Client: What is the target, and where does the binder sit?

Consultant: It is a four helix bundle protein. The binder, a nanobody, sits on a mostly helical surface mixing hydrophobic and charged side chains. All structures and binding effects here are computed, not measured.

Client: These are the sequences, each numbered sequentially rather than by an antibody scheme.

Target: MGSASKWSHGGLERKSVNILRLLSELEGCYQLTKYMAFDEDNAILDEMKQKYYKLYFKLSKEEKLNGS

Starting nanobody: QVQLQESGGGLVQPGGSLTLSCAASGYTNYIFAMGWFRQAPGKENEGVAAILIPIGRITYADSVKGRFTISRDNAKDTVYLRMNSLKPEDTAIYYCASFLYRFRTGDLPEYWGQGTQVTVSS

The start is our first reference. Its A33, in CDR1, only grazes target L32. I'm tempted to drop A33Y. Would I miss a better binder?

Consultant: No, predicted binding falls sharply, and no reliable pose emerges. Tyrosine is probably too bulky for that space.

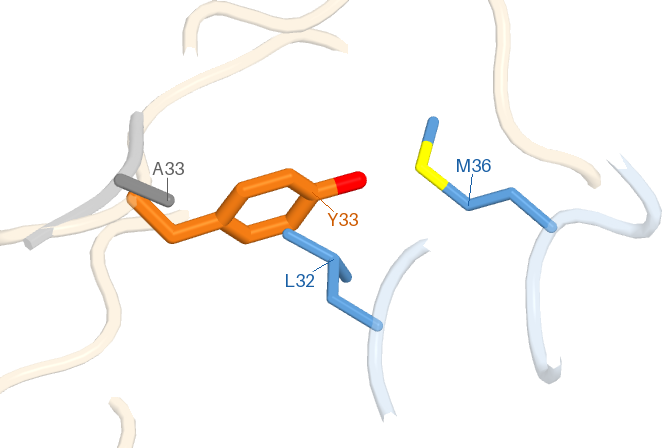
A33Y overlaid on the earlier pose near target L32 and M36, with the old side chain gray, the new orange and target residues blue. Each close-up shows one of several predicted models, with close polar atoms joined by dashes; the description keeps to bonds found in a majority of the models.

Client: Binder Y101, in CDR3, touches and hydrogen-bonds to target S24. Tighter or looser after Y101D?

Consultant: Looser, by prediction, with the placement uncertain. Aspartate loses the ring and may be repelled by nearby target E25.

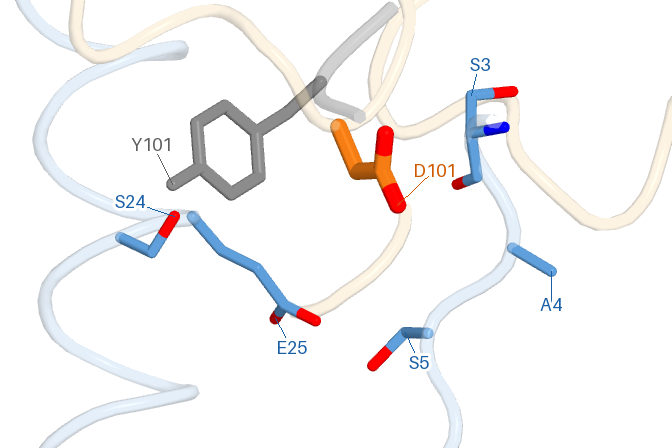
Y101D with target S24 and E25.

Client: Binder F103, also in CDR3, rests against target V17 and R21. Would F103I be a step backward?

Consultant: Yes, modelled binding worsens, with no dependable pose. A flat ring may suit the arginine better than a branched chain.

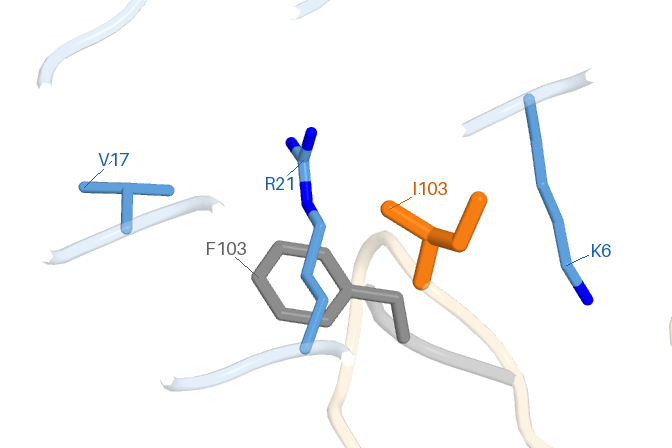
F103I with target V17 and R21.

Client: Binder P54, in CDR2, contacts target E25 and C29. Does the P54V mutant bind more tightly?

Consultant: Yes, it is predicted to, and becomes the reference. Valine touches only E25, and binder Y101 loses its hydrogen bond to S24, so the contacts don't explain the gain.

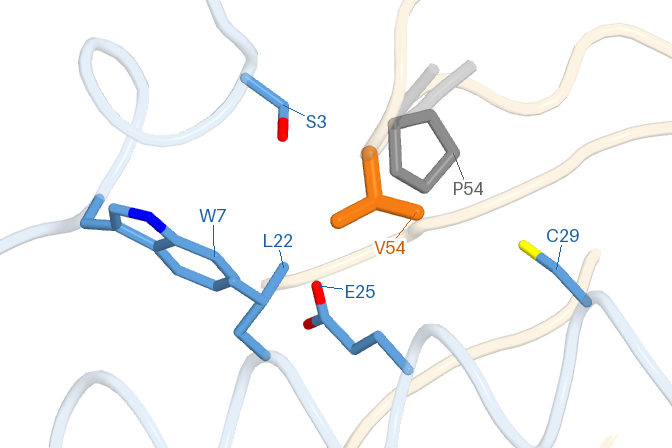
P54V with target E25 and C29.

Client: Binder R57, in CDR2, forms a salt bridge with target D41 and leans on I44. Would skipping R57Q cost me a better binder?

Consultant: No, expected binding drops steeply and the pose is unresolved. Glutamine is neutral and shorter, so losing the charge pair is the likely cause.

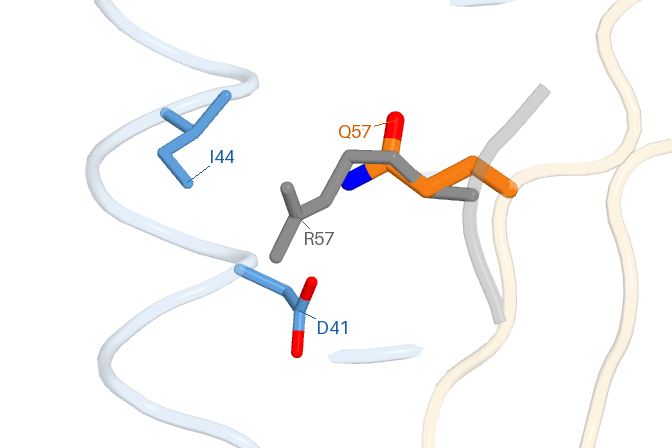
R57Q overlaid on the earlier pose near target D41 and I44.

Client: Binder Y30, in CDR1, touches target R21, while T59, in CDR2, touches F38 and hydrogen-bonds to D41. Tighter or looser with Y30W plus T59Y?

Consultant: Much looser in the prediction, with no trustworthy pose. Both replacements add bulk, and either could crowd the interface.

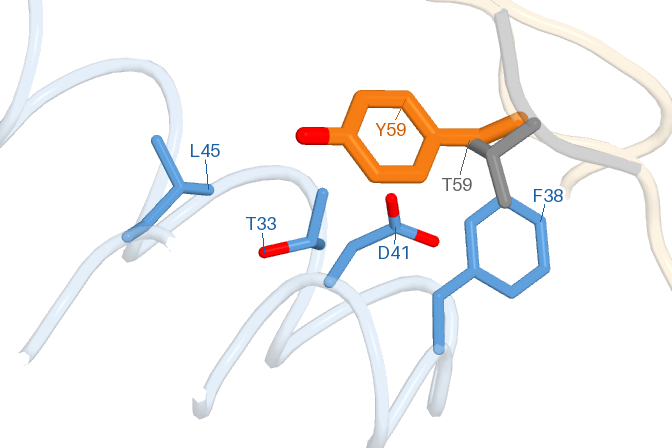
T59Y overlaid on the earlier pose near target F38 and D41.

Client: Is N29D with T59S a step backward? Binder N29, in CDR1, has no lasting target contact, and T59 meets F38 and D41.

Consultant: No, a predicted step forward, and both enter the reference. Serine keeps the F38 contact and D41 hydrogen bond, D29 stays clear of the target, and binder A61 leaves F38. A smaller hydroxyl side chain may fit more easily, but neither replacement can be credited alone.

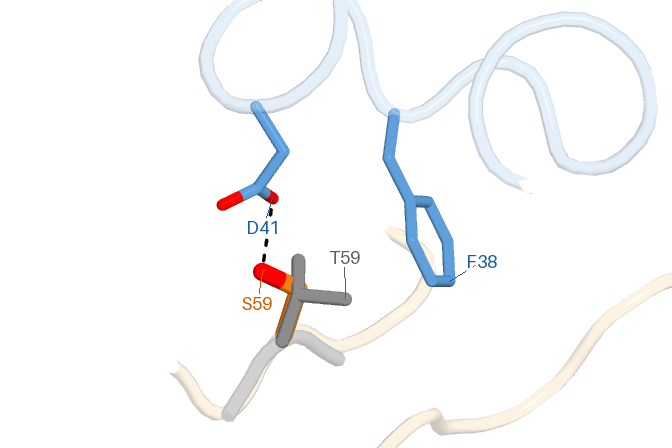
T59S with target F38 and D41.

Client: Binder V54 touches target E25, I55 touches L45 and M48, S59 meets F38 and D41, and F99 covers L32. Does combining V54W, I55P, S59K and F99D beat the reference?

Consultant: No, computed binding is far weaker, without a settled pose. Aspartate beside leucine and proline's shorter reach are plausible problems, though any of the four could be responsible.

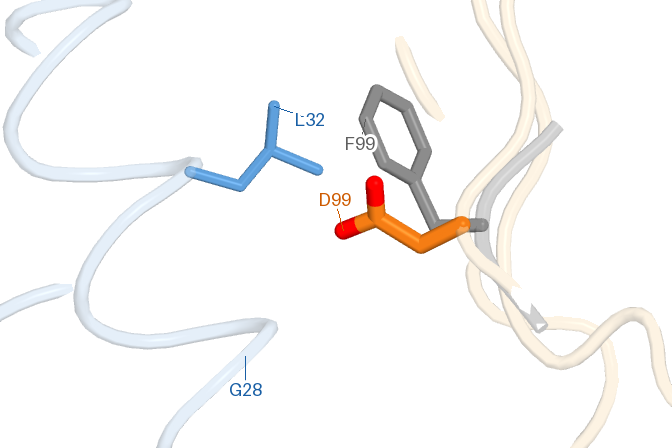
F99D overlaid on the earlier pose near target G28 and L32.

Client: Binder Y101 now lies against target R21, S24 and E25. Would I miss a better binder by dropping Y101H?

Consultant: No, predicted binding declines. Histidine keeps S24 and E25 but not R21. Binder F103 picks up R21, while Y30 loses it and framework F37 loses L32. The smaller ring may support the surrounding packing less well.

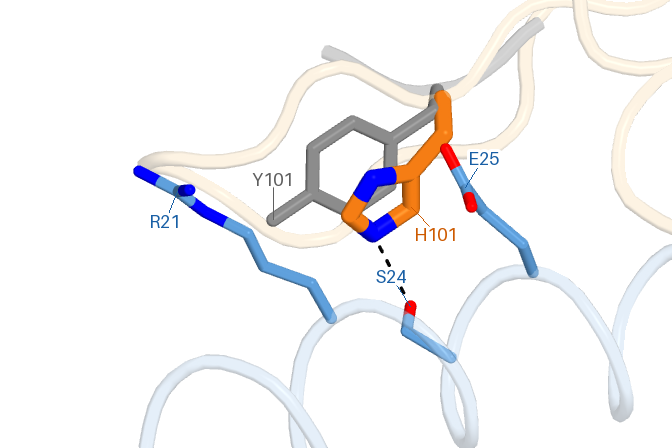
Y101H with target R21, S24 and E25.

Client: Tighter or looser with R57P and Y101L, replacing the binder's salt bridge to D41 and its ring against R21, S24 and E25?

Consultant: Far looser, as modelled, with no clear placement. Losing arginine fits the R57Q result, though leucine may contribute too.

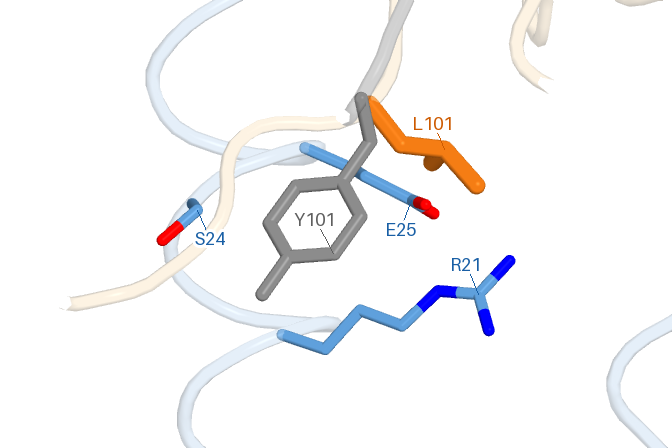
Y101L overlaid on the earlier pose near target R21, S24 and E25.

Client: Binder Y30 touches target R21, V54 touches E25, S59 meets F38 and D41, and D107 has no steady partner. Is combining Y30L, V54P, S59T and D107E a step backward?

Consultant: Yes, a large one by prediction, and the pose is uncertain. Two replacements restore starting residues that allowed a pose, which casts some suspicion on Y30L or D107E, but none is isolated.

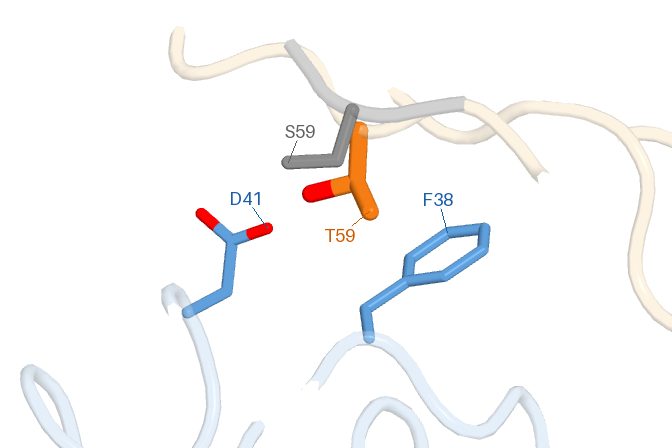
S59T overlaid on the earlier pose near target F38 and D41.

Client: Binder L52, in CDR2, nestles against target C29, T33 and D41. Does L52I bind more tightly than the reference?

Consultant: No, it is predicted to be much weaker, with no reliable pose. Isoleucine is the same size but branches nearer the backbone, so shape probably matters here.

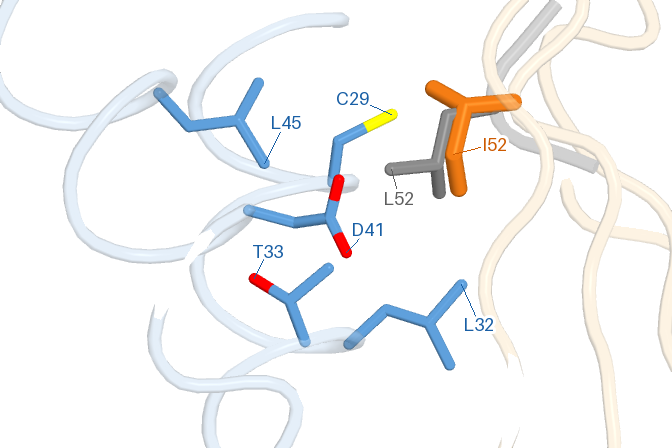
L52I overlaid on the earlier pose near target C29, T33 and D41.

Client: Binder V54 touches target E25. If I leave out V54P on its own, do I miss an improvement?

Consultant: No, expected binding is about the same, and the reference stays. Proline touches C29 instead, and binder Y30 loses R21. Valine's earlier advantage seems to depend on context.

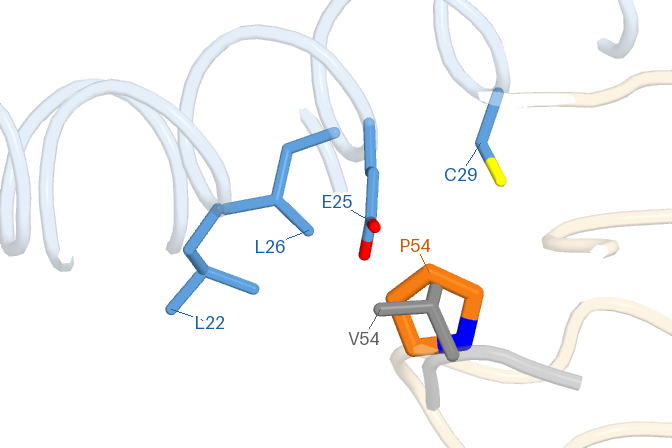
V54P with target E25 and C29, the old binder overlaid on the new pose.

Client: Binder I55, in CDR2, sits against target L45 and M48. Tighter or looser after I55R?

Consultant: Much looser, the prediction says, with no convincing pose. That hydrophobic patch probably accommodates a long, charged side chain poorly.

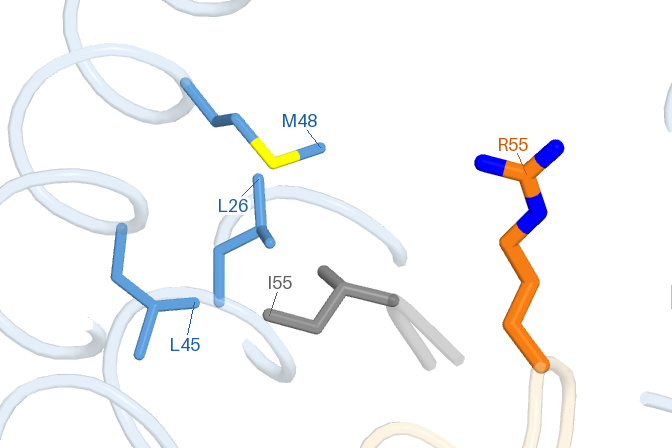
I55R overlaid on the earlier pose near target L45 and M48.

Client: In CDR3, F99 covers target L32, Y101 touches R21, S24 and E25, and D107 and P109 lack steady contacts. Would F99P, Y101H, D107N and P109F together be a step backward?

Consultant: No, predicted binding improves, and all four join the reference. P99 meets G28, H101 hydrogen-bonds to R21, N107 stays free, and F109 lies against L32 and Y35. Binder A50 gains F38, while L108 loses S24. F109 may take over covering L32, but the credit belongs to the set, especially as Y101H alone fares worse.

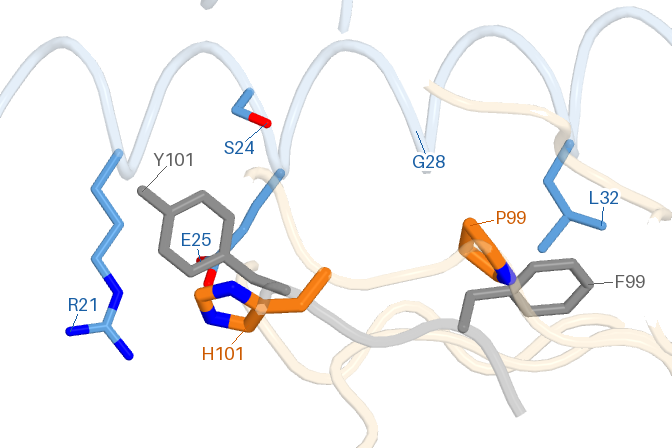
Y101H and F99P with target R21, G28 and L32.

Client: Binder L52 touches target C29, T33 and D41, R57 pairs with D41 and touches I44, L108 touches Q31, and F109 covers L32 and Y35. Does combining L52M, R57V, L108V and F109E tighten binding?

Consultant: No, modelled binding is far weaker, and the pose shifts. M52 keeps C29 and T33, and V108 keeps Q31, but V57 and E109 lose steady contact. Binder H101 and F103 gain E27 and L23, while F32 loses C29 and I55 loses L45. Removing both the salt bridge and an aromatic contact is a likely cause.

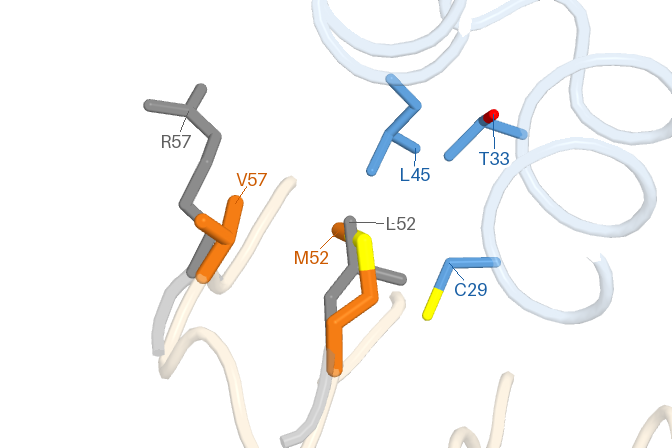
L52M and R57V with target C29, T33 and L45, the old binder overlaid on the new pose.

Client: Which design is best overall?

Consultant: The one carrying N29D, P54V, T59S, F99P, Y101H, D107N and P109F. Its predicted binding is far better than the start's, with moderate confidence in the interface.

Final nanobody: QVQLQESGGGLVQPGGSLTLSCAASGYTDYIFAMGWFRQAPGKENEGVAAILIVIGRISYADSVKGRFTISRDNAKDTVYLRMNSLKPEDTAIYYCASPLHRFRTGNLFEYWGQGTQVTVSS

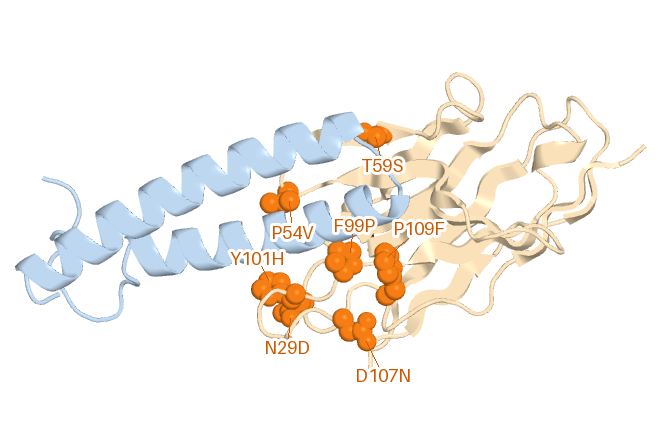
The final complex, target pale blue and binder pale orange, with side chains that differ from the start as orange spheres.

Client: What does this target want from a binder?

Consultant: The predictions favor a CDR2 with arginine at 57 to pair with target D41, a small hydroxyl side chain at 59 to hydrogen-bond to it, leucine at 52 against C29 and T33, and hydrophobic isoleucine at 55 on L45 and M48. Position 54 accepts valine or proline.

In the best model, binder F37 and F109 cover target L32 and Y35, F32 lies across E25, G28 and C29, and Y30 and H101 hydrogen-bond to R21. Histidine at 101 is favored only alongside the other CDR3 replacements.

The predictions argue against a bulky ring at 33, isoleucine at 52 or 103, arginine at 55, aspartate at 101, and giving up the positive charge at 57.